# Side-chain swaps at a nanobody interface with a STAS/SEC14 domain-containing protein

Target, a STAS/SEC14 domain-containing protein from Oceanospirillales: MLSILPDTAGDLIVVQASDSLTADDYKDVLVPLIEEKLPTYGPLRVVIYLDPSFTGMEAGAIWEDAKLGLSHTEDFLRVALVGGPDWIEWATKLGNHLIKGETQHFEERQFLQALHWVDDAKA

Starting binder, a 119-residue nanobody (VHH): QLQLVESGGGLVQPGGSLRLSCEASGFTLRGSLIYWYRQAPGKQRELVAFIGSEGLRSYADSVKGRFTISRDNAKNTVYLQMNSLRPEDTAIYYCVTLVRSNPTSATYWGKGTPVTVSS

Predicted structure:
């Protein structure tokens, strides 16, 4: 499940990922939000807060995530992954190879630092 | 009726302390994301403290070491302990929660409690 968090504004997208992510989470929540913002604000900054209930992504969600990254390789300046299971750090390293912008993992206690980091992108 | 009510704001001298409270009615704070925002006159809202669904806390660098967020699930209340207050902490403080409801989520905002730090 993806939930839009109240921090979302302008070129900043902040979402909570909880339980299992589905293809519909991407198609109904994330993709429309990105497509709404890109024409107005240009390249975006994204924070994904991984709730402790987060277990992973269904195969359909993995496919939608890959399509989004490959079709928008220059449209993300910074992506922060906050919290989540231990394998998220490895997934973060892989993400840095898929998009031109930066992807970084933060511990859950660093949520506010992650918000600052994505906003501090004169990179 | 679903609402958040902040209290504990007021006028305090620099270096003083205040404890803000946020009590939820009509829903439980357990398992919710809880934010403390502040907004000074003429400025954008600033997130200062966060507590996750399982109680893990995060703070803005500007308040780290001075502010402590906590949750009492039995009282359905969140607290913000503010120590070593400075004039730049002057703002209206808002309690905000995201409540997950399958299939959607809802965000609730309190009305705010004013804090003034002045000599």
């Amino acid at each position: 499940m993806l939930s839009i968090l109240p921090d979302t504004a302008g070129d900043l997208i902040v979402v909570q990922a909880s339980d299992s992510l589905t293809a519909d989470d991407y198609k109904d929540v994330l993709v429309p939000l990105i497509e709404e913002k890109l024409p107005t604000y240009g390249p975006l900054r994204v924070v994904i807060y991984l709730d402790p209930s987060f277990t992973g992504m269904e195969a359909g969600a993995i496919w939608e995530d890959a399509k989004l990254g490959l079709s928008h390789t220059e449209d993300f300046l910074r992506v922060a992954l906050v919290g989540g299971p231990d394998w998220i750090e490895w997934a973060t390293k892989l993400g840095n190879h898929l998009i031109k912008g930066e992807t970084q993992h933060f511990e859950e206690r660093q949520f506010l630092q992650a918000l600052h980091w994505v906003d501090d992108a004169k990179a | 009726q679903l609402q958040l009510v902040e209290s504990g704001g007021g006028l305090v001298q620099p270096g003083g302390s205040l404890r803000l409270s946020c009590e939820a009615s009509g829903f439980t704070l357990r398992g919710s994301l809880i934010y403390w925002y502040r907004q000074a006159p003429g400025k954008q809202r600033e997130l200062v403290a966060f507590i996750g669904s399982e109680g893990l806390r995060s703070y803005a660098d500007s308040v780290k070491g001075r502010f402590t967020i906590s949750r009492d699930n039995a009282k359905n209340t969140v607290y913000l302990q503010m120590n070593s207050l400075r004039p730049e902490d002057t703002a209206i403080y808002y309690c905000v929660t995201l409540v997950r409801s399958n299939p959607t989520s809802a965000t609730y905002w309190g009305k705010g409690t004013p804090v003034t730090v002045s000599s």

The site comprised the target's N-terminal stretch from Ser3 to Asp7, strand and loop residues around Gln16 and Tyr49, and a loop entering a helix from Glu108 to Gln113. Apolar side chains such as Leu5, Pro6, Phe111 and Leu112 lay among polar and charged ones.

All structures and outcomes described here were computed, not measured. Residues were numbered sequentially along each chain, rather than by an antibody scheme. Each design was made from, and compared with, the incumbent, the best design up to that point.

## CDR2 and the apolar contacts

F50W+L56Q in the binder was predicted to weaken binding to the target, and the starting design remained the incumbent. In CDR2, Trp50 kept the contacts of Phe50 with target Tyr49, Phe111 and Leu112 and added Glu108, while Gln56 lay against target Glu108 but lost the leucine's contact with Arg109. Binder Asp61 also lost its hydrogen bond to target Gln113, and binder Arg100 its salt bridge to Asp19. The larger ring may have shifted the fit, but the swaps were not separated.

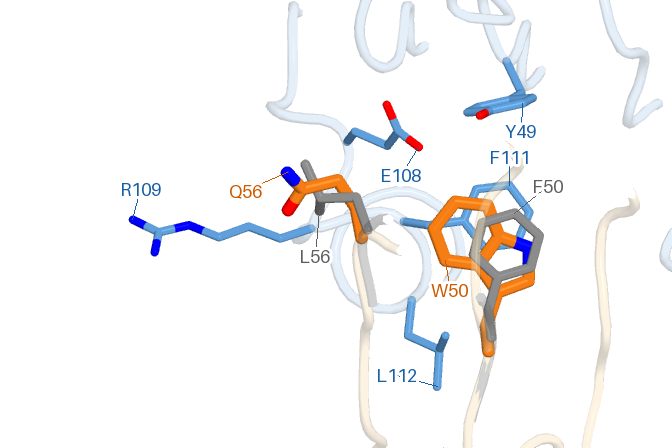
F50W+L56Q beside target Tyr49, Glu108, Arg109, Phe111 and Leu112, with old side chains gray, new ones orange and target residues blue. These views use one predicted model apiece and draw its polar contacts as dashes; the description keeps to bonds found in a majority of the models.

According to the structural model, F50P+S53G greatly decreased binding, and the pair was dropped. The binder could not be placed reliably, so only the old contacts offered an explanation. Proline removed the ring that had rested on target Tyr49, Phe111 and Leu112, and glycine removed the CDR2 hydroxyl bonded to target Asp51. Either loss could have mattered.

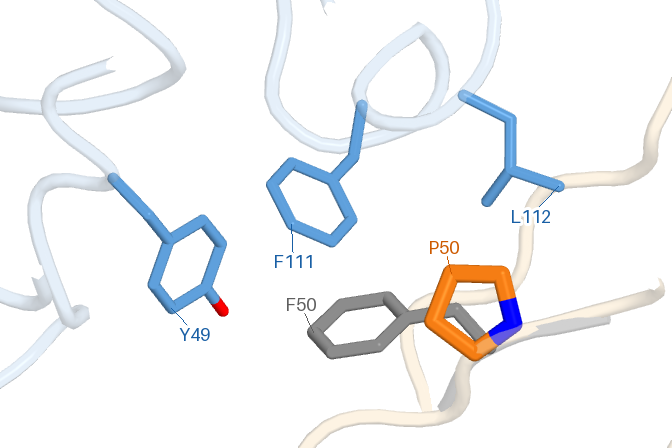
F50P laid onto the earlier design's pose, with target Tyr49, Phe111 and Leu112.

Computationally, the binder carrying E54L bound far less favorably than the incumbent, which was retained. Glu54 in CDR2 had only leaned on target Pro52, and the variant gave no dependable complex. That contact did not explain so large an effect.

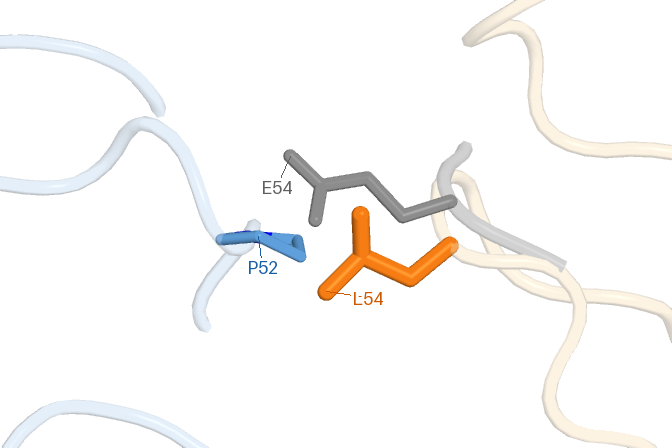
E54L beside target Pro52.

L33I in CDR1 was predicted to weaken binding severely and was discarded. Leu33 had nestled against target Leu5, Gln16 and Tyr49; with isoleucine, the binding mode was uncertain. Because the two residues are isomers, shape was the likely issue, as isoleucine branches closer to the backbone.

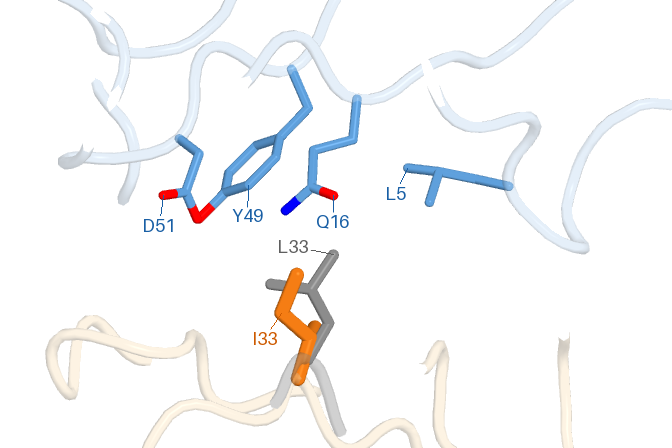
L33I superposed on the earlier design's pose, with target Leu5, Gln16, Tyr49 and Asp51.

In the structural model, V96P sharply decreased binding, leaving the incumbent in place. Val96, at the base of CDR3, had contacted target Pro6, and no convincing arrangement emerged for the variant. Proline lacks a backbone amide hydrogen and may have distorted the strand supporting the loop.

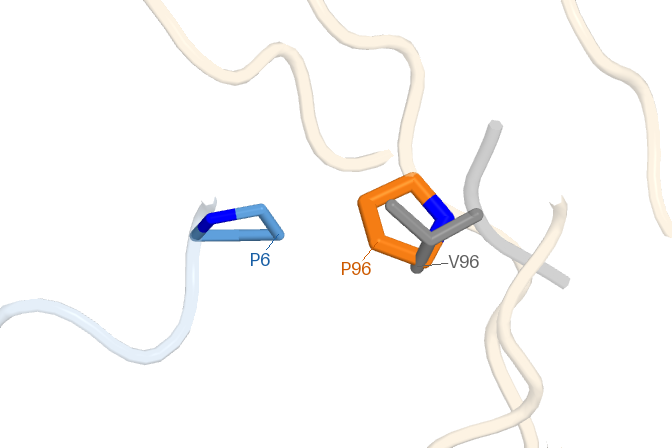
V96P beside target Pro6.

The binder carrying R57T+S58D was computed to bind much less favorably and was not kept. In CDR2, Arg57 had only grazed target Arg109, whereas Ser58 had hydrogen-bonded to the backbone of target Arg109, Phe111 and Leu112. The new contacts could not be assigned, but a charged aspartate, unable to donate a hydrogen bond from its side chain, plausibly suited this niche poorly.

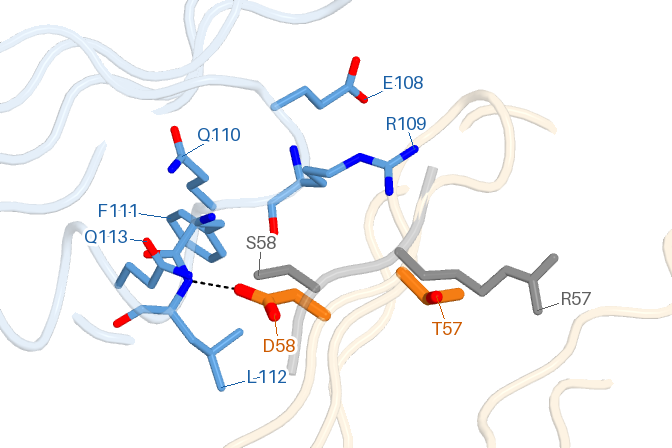
R57T+S58D with the target segment from Glu108 to Gln113.

Y35K+S58Q was predicted to weaken binding greatly, and the incumbent stood. No trustworthy complex was obtained. Lysine put a charge where the CDR1 ring had met target Pro6, and glutamine was perhaps too long to reproduce the bonds from Ser58 to the target backbone. Their shares of the loss were unknown.

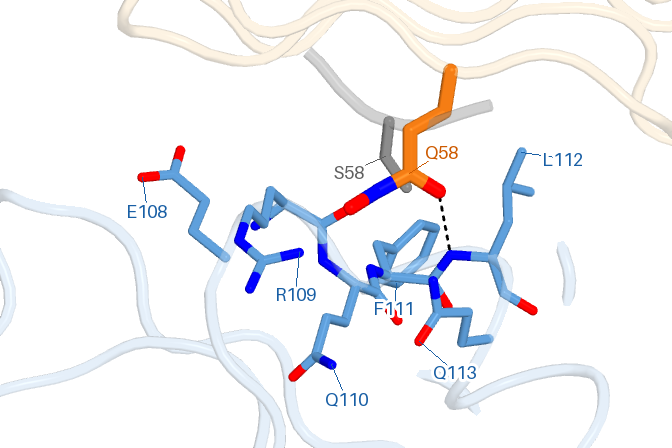
S58Q with the target segment from Glu108 to Gln113.

According to the model, F50Y+T107S strongly decreased binding, and it too was set aside. The variant had no well-defined position on the target. Tyrosine added a hydroxyl to the ring facing target Tyr49, Phe111 and Leu112, where it may have lacked room or a partner. In CDR3, serine removed a methyl group from a residue that had touched target Pro6, which could also have contributed.

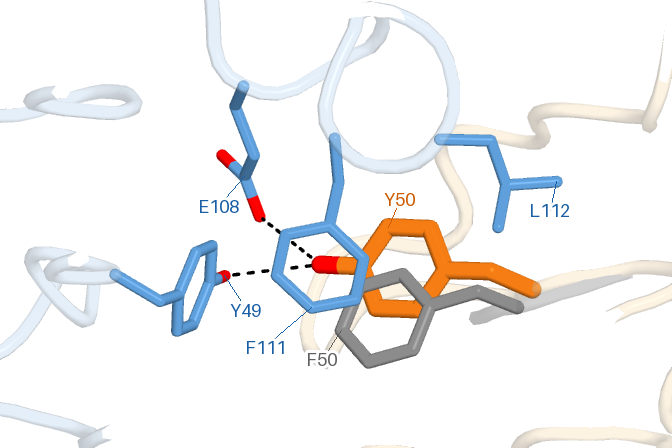
F50Y with target Tyr49, Glu108, Phe111 and Leu112.

## The CDR2 edge and the CDR1 face

Computationally, the binder carrying L56T+N102G bound more favorably and became the incumbent. Thr56 preserved the leucine's packing against target Glu108 and Arg109 and added a hydrogen bond to Glu108, although binder Arg100 lost its salt bridge to target Asp51. Position 102 in CDR3 made no persistent target contact before or after. A short hydroxyl-bearing side chain seemed suited to this charged patch, but an effect of glycine on the loop could not be excluded.

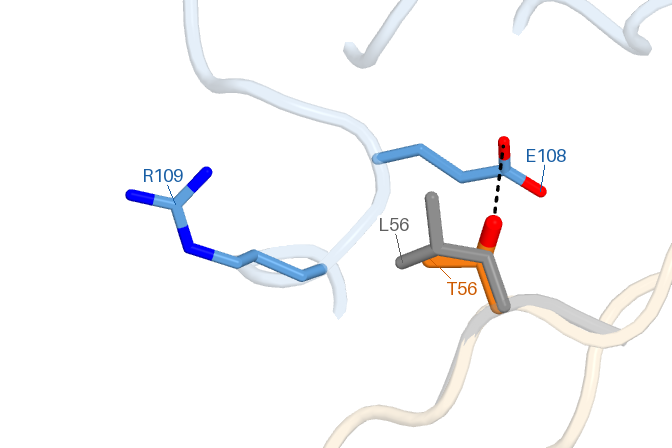
L56T beside target Glu108 and Arg109.

Y35F in the binder was predicted to strengthen binding and was carried forward. Tyr35 had contacted target Pro6 and Phe111, whereas Phe35 lay against Leu5 and Pro6. Binder Leu33 gained packing with target Gln16, as did framework Tyr37 with target Pro6 and Asp7. Removing the hydroxyl probably let the ring settle more comfortably on this apolar surface.

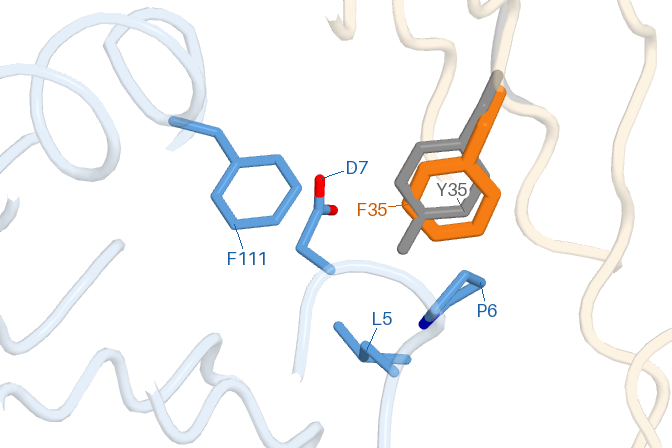
Y35F with target Leu5, Pro6, Asp7 and Phe111.

The structural model indicated that L33H+S105L greatly decreased binding, so neither swap was kept. Leu33 had contacted target Gln16 and Tyr49; His33 hydrogen-bonded to Tyr49 and Asp51 and rested on Tyr49 and Pro52. In CDR3, Leu105 traded the serine's hydrogen bond to target Ser3 for packing against Met1 and Ser3. Binder Arg45 gained a bond to the backbone of target Pro6, and binder Phe50 reached Glu108. However, binder Phe35 lost target Leu5 and Pro6, and binder Ser53 lost its bond to Asp51. The new contacts apparently did not compensate for those displaced.

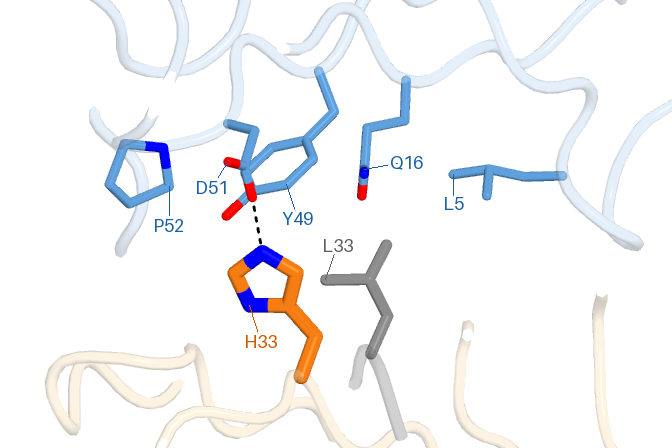
L33H with target Leu5, Gln16, Tyr49, Asp51 and Pro52.

## CDR3 and the surroundings of binder Ser58

The binder carrying S58G+L98F was computed to bind less favorably than the incumbent and was dropped. Gly58 gave up the serine's bonds to the target backbone and merely brushed target Arg109 and Leu112. In CDR3, Phe98 kept the leucine's contact with target Leu5 and added Ser3. Binder Phe35 exchanged target Leu5 for Phe111, binder Phe50 gained Glu108, and binder Leu33 lost Gln16. The missing hydrogen bonds were a plausible cause, as was crowding by the new ring.

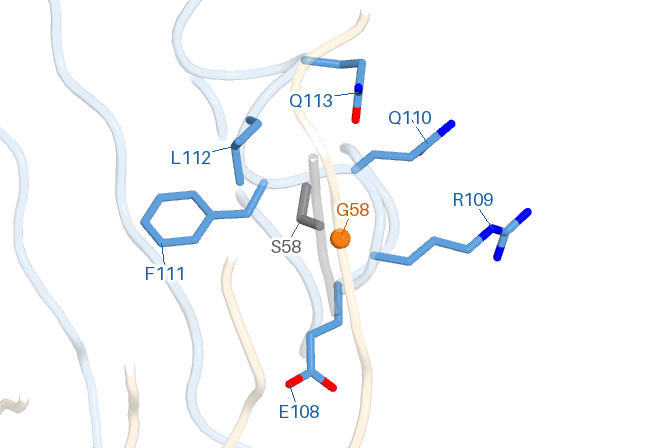
S58G with the target segment from Glu108 to Gln113.

L98H+P103R in CDR3 was predicted to strengthen binding, giving a new incumbent. His98 stayed against target Leu5 and formed a hydrogen bond to Ser3, while binder Ser105 lost its own bond to that residue. Pro103 had skimmed target Met1, and Arg103 only skimmed Met1 and Thr22. Binder Leu33 regained target Leu5, binder Phe35 regained Phe111, and binder Arg100 recovered its salt bridge to Asp51, although binder Tyr37 lost Pro6. Histidine may have suited the boundary between apolar and polar target residues, but neither swap was tested alone.

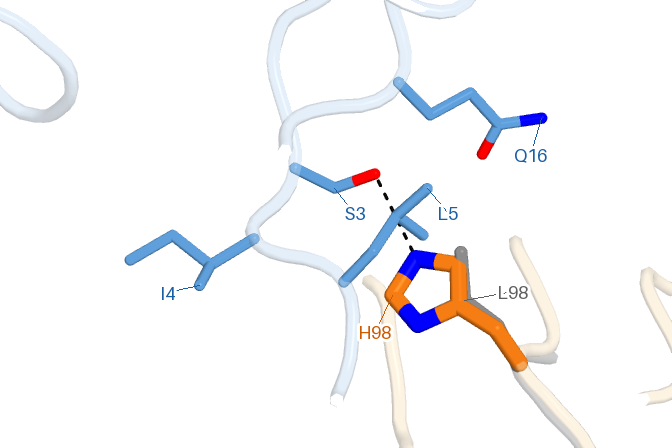
L98H with target Ser3, Ile4, Leu5 and Gln16.

According to the structural model, L33F+S58R decreased binding by a wide margin and was rejected. The binder's placement became unreliable. Both swaps added bulk, one where Leu33 had fitted against target Leu5, Gln16 and Tyr49, the other where Ser58 had bonded to the target backbone, so either may have obstructed the interface.

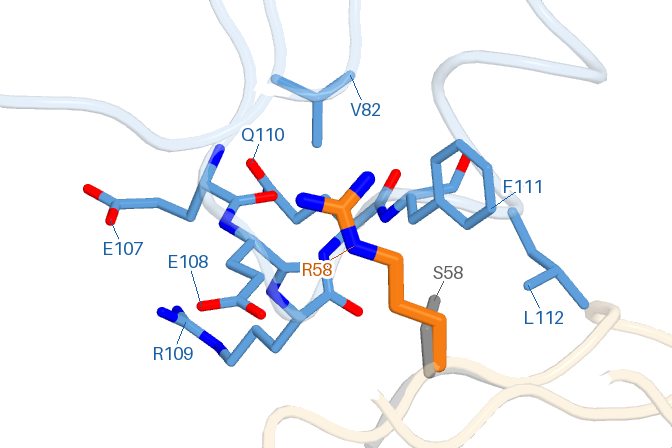
S58R laid onto the earlier design's pose, with target Val82 and the segment from Glu107 to Leu112.

Computationally, the binder carrying R57T bound comparably to the incumbent, which was retained. Like the arginine, Thr57 made only glancing contact with target Arg109. Although obtained in a different background, this result suggested that S58D had caused the earlier loss with R57T+S58D.

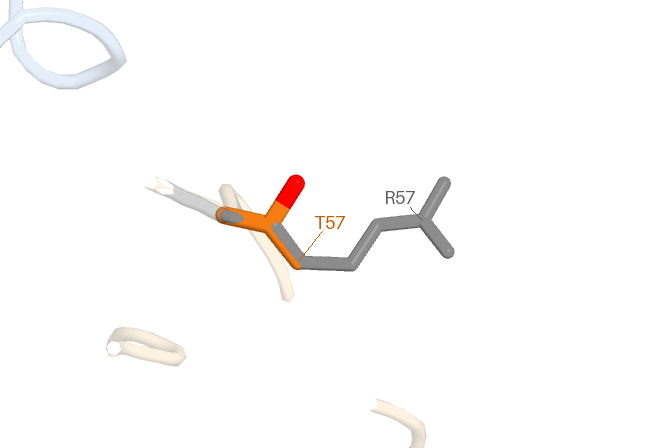
R57T, with no target residue near enough to be drawn.

R57K in the binder was predicted to leave binding about as it was and was not adopted. Lys57 likewise only grazed target Arg109, and binder Arg100 lost a hydrogen bond to target Ser53 without evident cost. Position 57 appeared to contribute little.

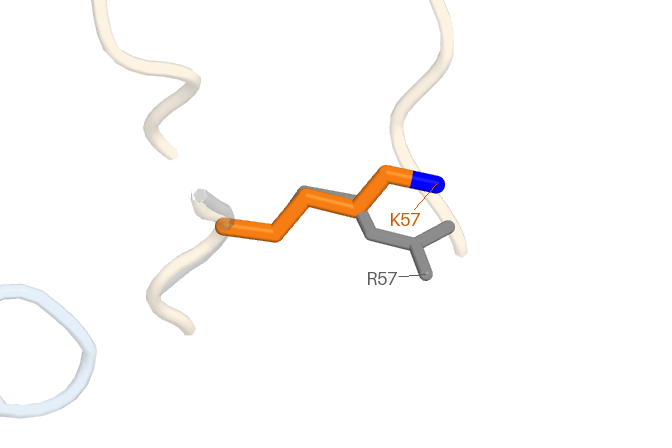
R57K, with no target residue close enough to appear.

## The interface as a whole

The best design carried Y35F+L56T+L98H+N102G+P103R. It was predicted to bind far more favorably than the start, with a confidently modelled interface.

Final binder: QLQLVESGGGLVQPGGSLRLSCEASGFTLRGSLIFWYRQAPGKQRELVAFIGSEGTRSYADSVKGRFTISRDNAKNTVYLQMNSLRPEDTAIYYCVTHVRSGRTSATYWGKGTPVTVSS

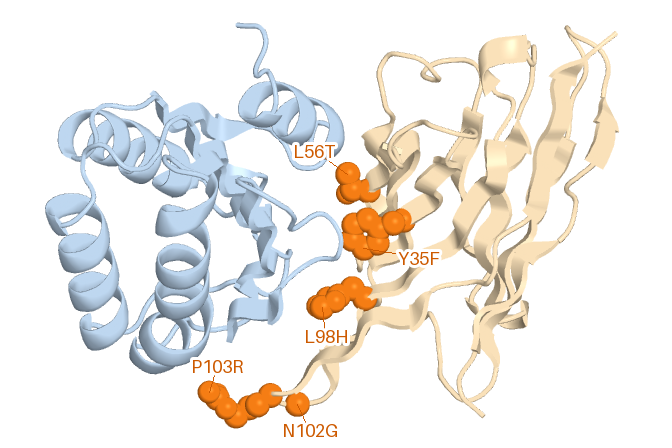
The final complex, with the target pale blue, the binder pale orange and side chains that differ from the start as orange spheres.

The predictions favored a closely fitted apolar core: binder Leu33 against target Leu5, Gln16 and Tyr49, binder Phe35 against Leu5, Pro6 and Phe111, and binder Phe50 against Tyr49, Phe111 and Leu112. Binder Val96, Thr107 and Trp109 gathered around target Pro6. The preference for phenylalanine over tyrosine at position 35 was the only gain isolated by a single swap.

Around that core, the favored designs offered compact hydrogen-bonding side chains: Ser58 for the target backbone at Arg109, Phe111 and Leu112, and, on the evidence of paired swaps, Thr56 for target Glu108 and His98 for target Ser3. They also retained binder Ser53 at target Asp51, binder Tyr37 at Asp7, binder Tyr59 and Asp61 at Gln113, and the positive charge of binder Arg100 near Asp19 and Asp51.

The predictions argued against isoleucine at binder position 33, leucine at 54 and proline at 96. Every design that otherwise replaced Leu33, or replaced Phe50 or Ser58, also fared worse, as did the one with lysine at 35, though each carried a second swap. Position 57 tolerated threonine or lysine. Overall, added hydrogen bonds accompanied better predicted binding only when the apolar core stayed in place.